Biochemist: The target is a bacterial HTH arsR-type domain-containing protein: MNLLKINKVLANQTRLDILKWLKNPEKNFPPHQDIKHFDFGVCVNNIRDKSGLSQSTISLYMSTMENVKLVILTRVGKWSYYKRNEETIANYLAEISKQLI

The starting binder is an antibody Fv: VH: QVQLVQSGAEVKKPGASVKVSCKASGYDFEDFAIEWVRQAPRQGLEWMGEIEPVLGQTRLNQKFKDRVTMTRDTSTSTVYMELSSLRSEDTAVYYCAREDEKGKGMYWGQGTLVTVSS VL: DIVMTQTPLSLSVTPGQPASISCRSSQSLVDPKRKVVLYWYLHKPGQPPQLLIYEGSGQGSGVPDRFSGSGSGTDFTLKISRVEAEDVGVYYCMQGVEYPLTFGGGTKVEIK

Here is the predicted structure of the unmutated complex.
């Protein structure tokens, strides 16, 4: 785990908000067109629409979070779905606690 | 006031390399990717690639992948594009650019003319 | 790579008359949410490219309403309802569906 890289990725309010929204996808996002559940997470287009940012900016943010394993990408056809990586988030919090507390 | 300011024009011989800089200001440098587009007189516009500044990840056009390197320096809010093994057809104006927040516009650097001649 | 084919290669237009530029892609430019991921740019010598149309039909920031984009799937059109002297330059379509992003070959627009 590269703690500094994760800190850099989390140093953006929109990326923090996306992780927060992904905790409760049924509350925060409309149903998908092709897949009626959120087992794979939320499609990138719904994340973009909620954020109000451009497609390219949201694609960048999701790719950046995936690179440090904060989210998990699942591709189904042309759709990209993202969900929280709860293991990474738990390990990050444990490591932050270990180093600072 | 988003600004992208590029390094000056360069004259190079075939086989050399060129490194063009693009200094960003007026926004949080790590919030947006920088793209590189070139305009050649006979070849028109070509997308060369992009770099995201948080981790330095790149997506490069396969046409240039072996010859192009993109890097960034977050401490100076600067992106670099290096093109190696220059050929006469690489003579072009090279632009850095960033989308606006909604994707309805672009912020462009002023362009850097690279001339490759024997 | 997605190939973008523009026609015509050049246009010579009487001032005040309409112009139409066609762009065809080698595969669909509609993403899963039915968003058209097609852009139109104008490049004038000595200036950076200017975004005219985003997402198939959206008006770029500060772009006059005489420019309009239409089309879906693989066939797209840029229309200029009344060509003005400032509209001279080379027009490009670009797809944003998949990497690498690719431009059409360009259409040169001139005033007669």

Where do they meet?

Structural biologist: On a mostly helical surface, including a hydrophobic patch around L60, polar S54, S56 and T57, and charged R48 and D49 near W79. Unprefixed residues are the target's; binder residues carry HC or LC for heavy or light chain, numbered sequentially along each. All structures and outcomes here are computed rather than measured.

Biochemist: Call the best design so far the template. How does predicted binding shift with HC A33→I + HC Q57→I + LC K33→Y + LC V97→F?

Structural biologist: It shifts upward, making this the template. In an altered pose, HC I33 packs against S56, T57 and L60, where alanine only grazed L60. HC I57 keeps contact with N67 without glutamine's hydrogen bond. LC Y33 trades a D49 salt bridge for broader packing around H32 and N46, and LC F97 reaches W79. Better surface coverage probably helps, though no substitution is tested alone.

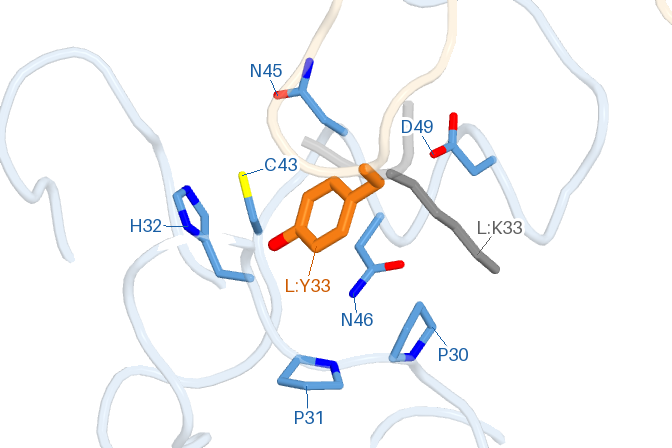
LC K33→Y near H32, N45, N46 and D49, with the old side chain gray, the new orange and target residues blue. Throughout, dashed lines are the polar contacts of just the one model drawn; some don't hold up in repeat predictions, and the text doesn't count them.

Biochemist: What is the net effect of HC D100→G + LC P32→A + LC K35→L + LC V37→Y?

Structural biologist: A large predicted loss. No reliable pose emerges, so I can only suspect the removal of LC P32, which lay against H32 and W79, and LC K35, which paired with D49.

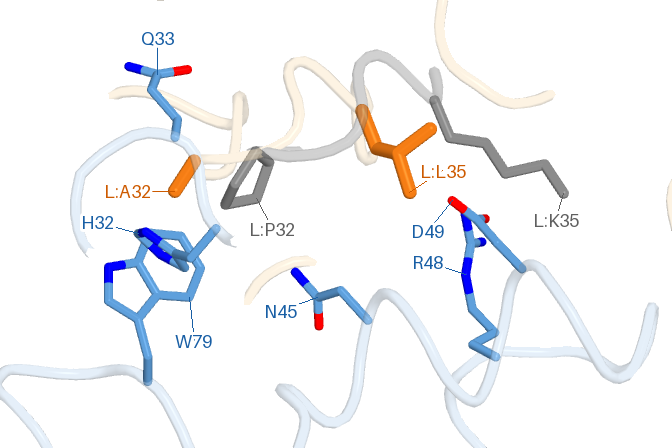
LC P32→A + LC K35→L, with H32, D49 and W79.

Biochemist: True or false: HC V54→L + LC V37→F + LC E98→D would favor binding.

Structural biologist: False; it is predicted to disfavor binding. HC L54 covers K8 and V9 just as valine did, and LC F37 reaches Q55. However, HC E35 and HC E50 lose their hydrogen bonds to S56, which may outweigh the added packing.

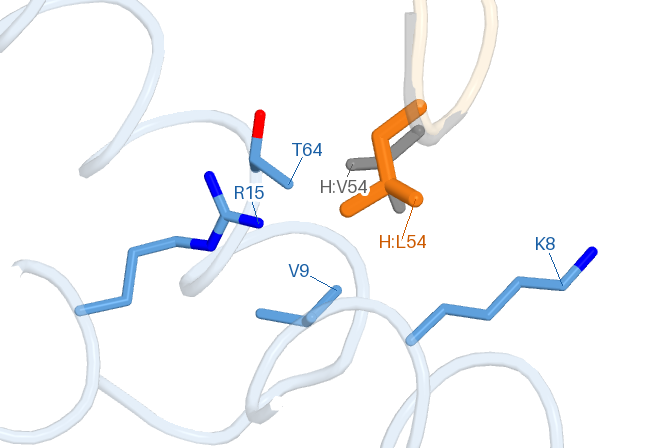
HC V54→L beside K8 and V9.

Biochemist: Say whether HC V54→Y + HC R59→Y + LC Y33→E + LC L101→V raises binding.

Structural biologist: It doesn't; predicted binding falls. The binder moves, HC Y59 loses arginine's hydrogen bonds to S59 and S63, and LC E33 meets W79 instead of the broad patch tyrosine covered. Either loss could matter.

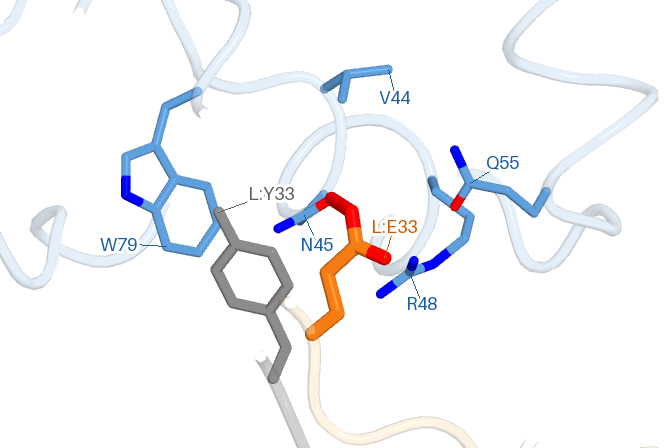
LC Y33→E in overlaid poses, with N45, R48 and W79.

Biochemist: Can you tell me how binding shifts with HC F32→W + HC L55→I + LC Y39→K + LC F97→P?

Structural biologist: Downward, in the prediction. HC W32 gains L53 and HC I55 keeps leucine's partners, but LC P97 gives up the aromatic contact with W79, a plausible cost.

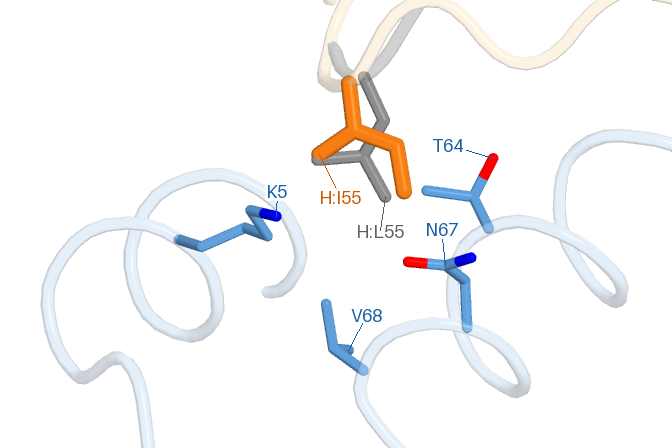
HC L55→I among K5, T64 and N67.

Biochemist: What is the net effect of HC L55→Q + HC E99→Y + LC P32→Q + LC V37→D?

Structural biologist: A steep loss in modelled binding. HC Q55 loses T64, and HC Y99 lacks glutamate's hydrogen bonds to S54 and T57. LC Q32 hydrogen-bonds to H32 but leaves W79. Polar replacements may be costing useful nonpolar packing.

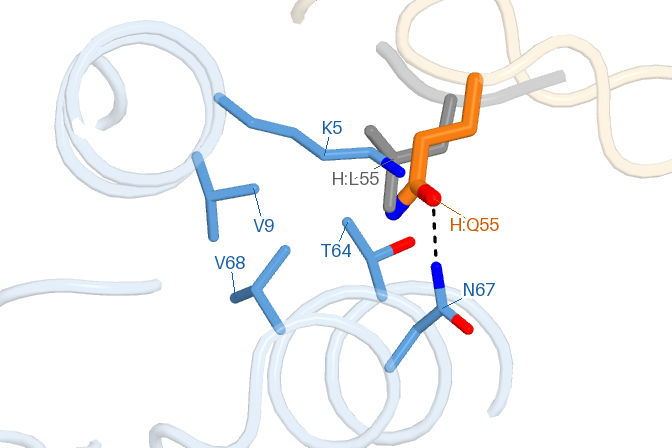
HC L55→Q near K5, T64 and N67.

Biochemist: True or false: HC E99→L + HC K102→R + LC E98→D would improve on the template.

Structural biologist: False; predicted binding is much weaker. HC L99 only brushes S54 and S56, dropping glutamate's hydrogen bonds, while the other substituted positions remain peripheral. HC E50 also loses S56, and LC K35 approaches the like-charged R48. The responsible substitution is unclear.

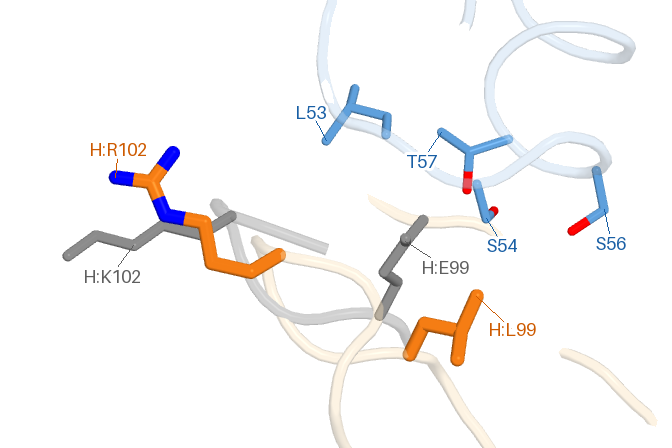
HC E99→L + HC K102→R beside L53, S54 and T57.

Biochemist: Say whether LC P32→V + LC Y33→W + LC Y99→K raises binding.

Structural biologist: It doesn't; computed binding drops sharply. LC V32 and LC W33 retain part of the old packing, but LC K99 abandons tyrosine's hydrogen bond to the S56 backbone and its contact with S59. Heavy-chain bonds to S56 and S63 also disappear, suggesting a looser hold on that helix.

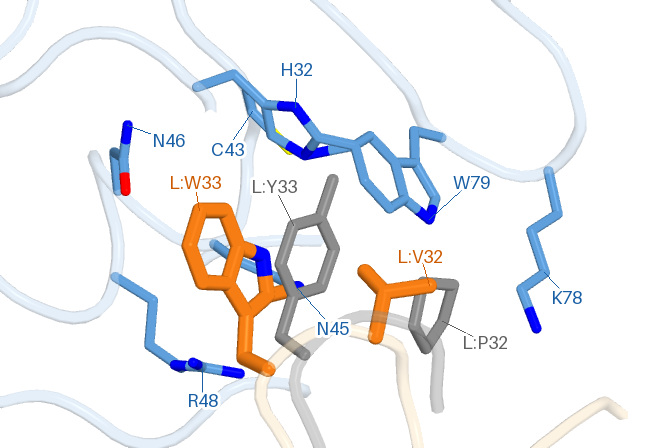
LC Y33→W + LC P32→V in overlaid poses, with H32, N45 and W79.

Biochemist: How does binding shift, if at all, with HC V54→E + HC L55→T + HC G103→L + LC D31→Y?

Structural biologist: Far downward, by prediction. There is no dependable structure to inspect. The substitutions remove hydrophobic side chains facing V9 and T64, along with the aspartate paired with R48, and any of these might contribute.

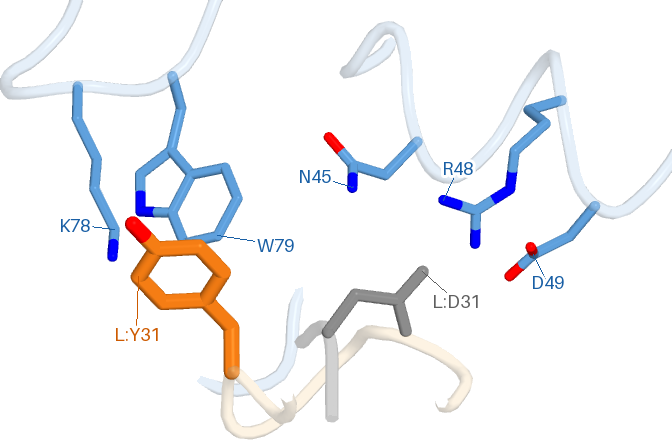
LC D31→Y on the template's pose, with N45, R48 and D49.

Biochemist: What is the net effect of HC E52→D + HC V54→L + LC D31→A?

Structural biologist: A large computed loss. HC D52 still reaches L60 and T64, and HC L54 retains K8 and V9. LC A31, however, loses both N45 and the R48 salt bridge, making the missing carboxylate a reasonable suspect.

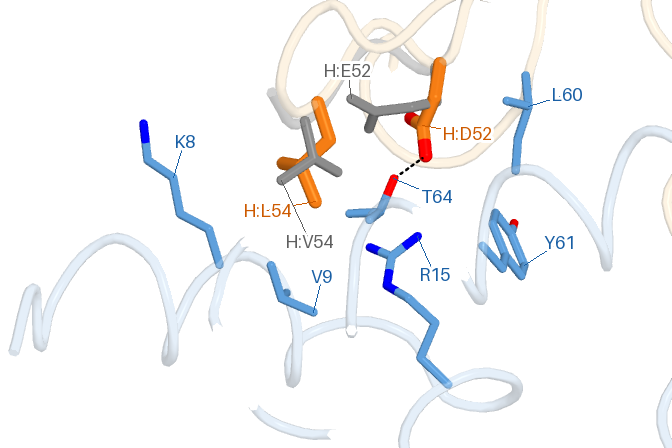
HC V54→L + HC E52→D, with K8, V9, L60 and T64.

Biochemist: True or false: HC V54→L + HC E99→L + LC P32→R would favor binding.

Structural biologist: False; it is expected to disfavor binding strongly. The original residues touch V9, S54 and W79 respectively, but the variant cannot be placed with confidence, so contacts don't explain this trial.

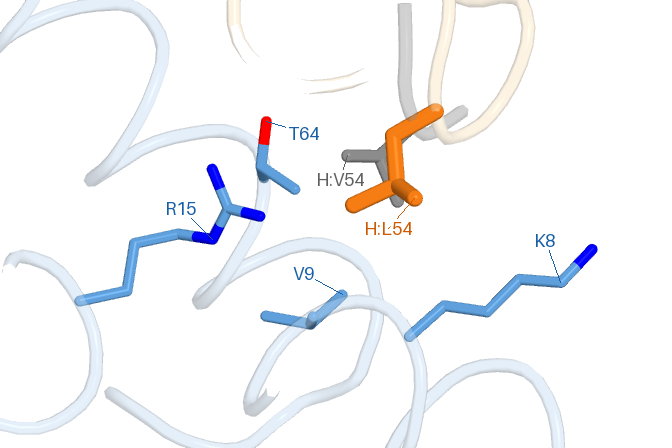
HC V54→L with K8, V9 and R15.

Biochemist: Say whether HC D31→N + HC I33→P + LC D31→E + LC K35→E raises binding.

Structural biologist: It doesn't; modelled binding declines. The pose moves, and although HC N31 keeps N12 and Y61, HC P33 loses S56 and T57. The light-chain salt bridges to R48 and D49 vanish. Retaining negative charge with LC E31 apparently isn't enough in this combination.

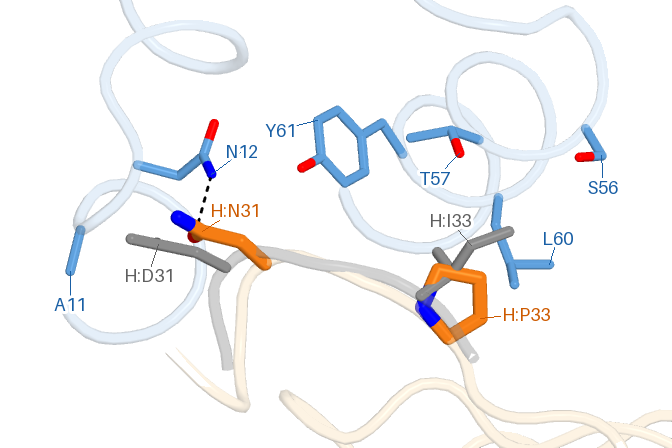
HC I33→P + HC D31→N near N12, T57, L60 and Y61.

Biochemist: Could you tell me how binding shifts with HC E99→A + HC K102→R + LC Y33→K?

Structural biologist: It is predicted to fall a long way. The glutamate bonding to S54 and T57 goes, as does the ring covering H32 and N46. Without a trustworthy pose, their replacements' contacts are unknown.

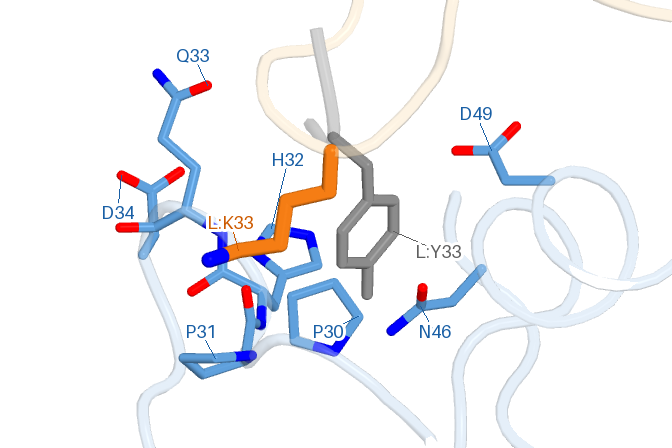
LC Y33→K on the template's pose, with H32, N46 and D49.

Biochemist: What is the net effect of HC I51→E + LC D31→W + LC K35→N?

Structural biologist: A heavy loss in predicted binding. The binder repositions, with LC W31 and LC N35 offering only glancing contacts in place of salt bridges to R48 and D49. HC E51 finds no stable partner. Poorer charge matching may contribute.

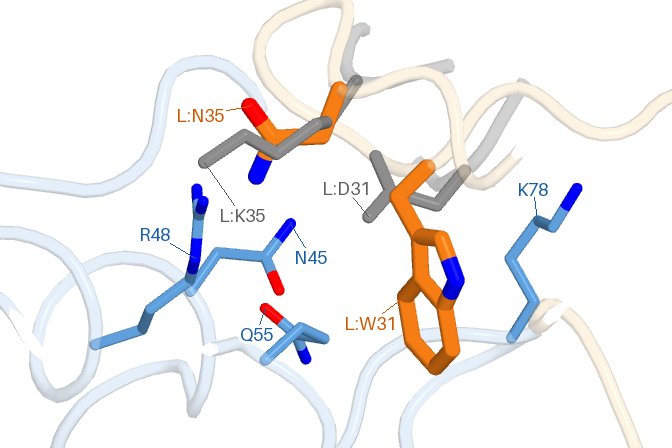
LC D31→W + LC K35→N in overlaid poses, with N45, R48 and K78.

Biochemist: True or false: HC E99→L + LC P32→R + LC K35→Y would favor binding.

Structural biologist: False; computed binding is far poorer. The template uses these positions to engage S54, W79 and D49, but the variant's placement is too uncertain to show what survives.

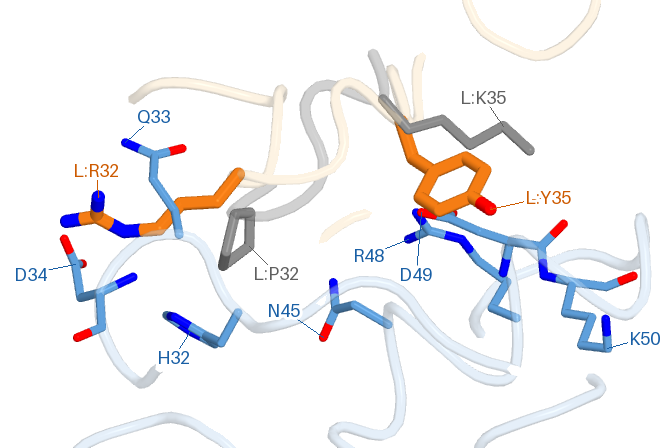
LC P32→R + LC K35→Y on the template's pose, with H32, R48 and D49.

Biochemist: Say whether HC I33→V + HC E52→V + LC G96→R raises binding.

Structural biologist: It doesn't; it lowers predicted binding. Both valines touch L60, but HC V33 loses S56 and T57, and HC V52 loses T64. LC R96 merely skims Q55. Valine may be too short to fill this region.

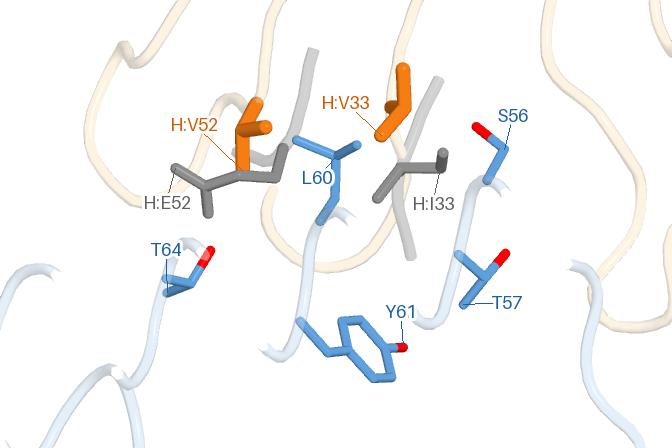
HC I33→V + HC E52→V beside S56, T57, L60 and T64.

Biochemist: How does binding shift with HC E52→L + HC E99→L + LC K35→H?

Structural biologist: Strongly upward in the prediction, and this becomes the template. HC L52 exchanges a T64 hydrogen bond for packing across L60 and Y61, plausibly a better match for those hydrophobic side chains. LC H35 replaces the D49 salt bridge with hydrogen bonds and packing to both R48 and D49; histidine can both donate and accept.

HC L99 again loses glutamate's bonds, while HC E101 gains L53 and HC D31 pairs with R15. Since HC E99→L also appears in much poorer variants, it may simply be tolerated here.

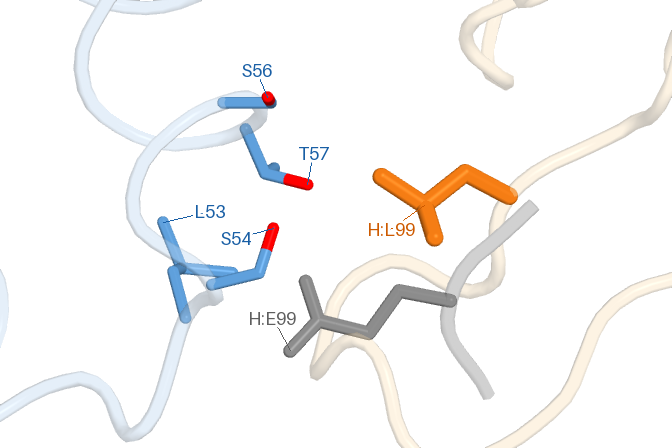
HC E99→L with L53, S54, S56 and T57.

Biochemist: What is the net effect of LC P32→R + LC V37→F + LC E98→D on that template?

Structural biologist: A predicted loss. LC F37 gains packing against R48 and Q55, but LC R32 leaves W79 and LC Y99 loses its S59 hydrogen bond. The added ring apparently doesn't compensate.

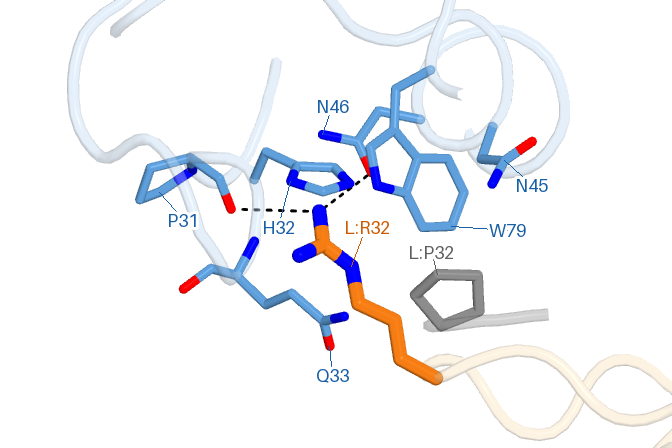
LC P32→R near P31, Q33, N46 and W79.

Biochemist: Which design is best overall?

Structural biologist: The one carrying HC A33→I + HC E52→L + HC Q57→I + HC E99→L + LC K33→Y + LC K35→H + LC V97→F, predicted to bind far better than the start: VH: QVQLVQSGAEVKKPGASVKVSCKASGYDFEDFIIEWVRQAPRQGLEWMGEILPVLGITRLNQKFKDRVTMTRDTSTSTVYMELSSLRSEDTAVYYCARLDEKGKGMYWGQGTLVTVSS VL: DIVMTQTPLSLSVTPGQPASISCRSSQSLVDPYRHVVLYWYLHKPGQPPQLLIYEGSGQGSGVPDRFSGSGSGTDFTLKISRVEAEDVGVYYCMQGFEYPLTFGGGTKVEIK

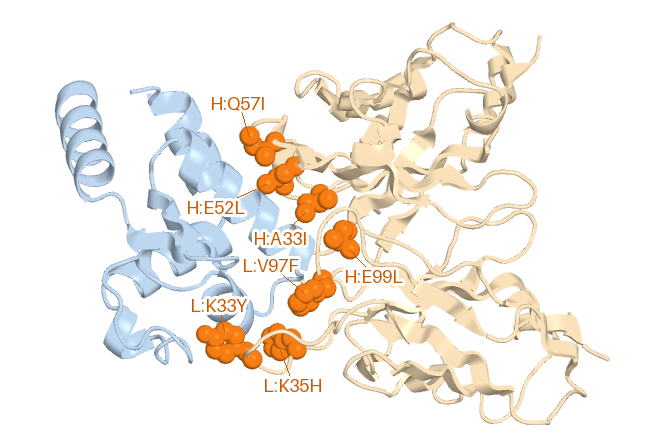
The final complex, with the target pale blue, the binder pale orange and substituted side chains as orange spheres.

Biochemist: What does this target want from a binder?

Structural biologist: The predictions favor sizeable aliphatic side chains around L60, namely HC I33, HC L52 and HC I57, with HC L55 against V9 and T64. Polar partners surround them: HC E50 for S56, HC R59 and LC Y99 for S59, and HC E101 for N12, T14 and Y61. Acidic HC E30, HC D31 and LC D31 meet K8, R15 and R48. LC H35 spans R48 and D49, aromatic LC Y33 covers H32, N45 and N46, and LC P32 rests on W79.

They disfavor combinations that replace LC D31, LC P32 or LC Y33, shrink HC I33, or enlarge HC V54 or LC V37. Because every trial combines substitutions, these preferences are inferences, and a residue's value may depend on what accompanies it.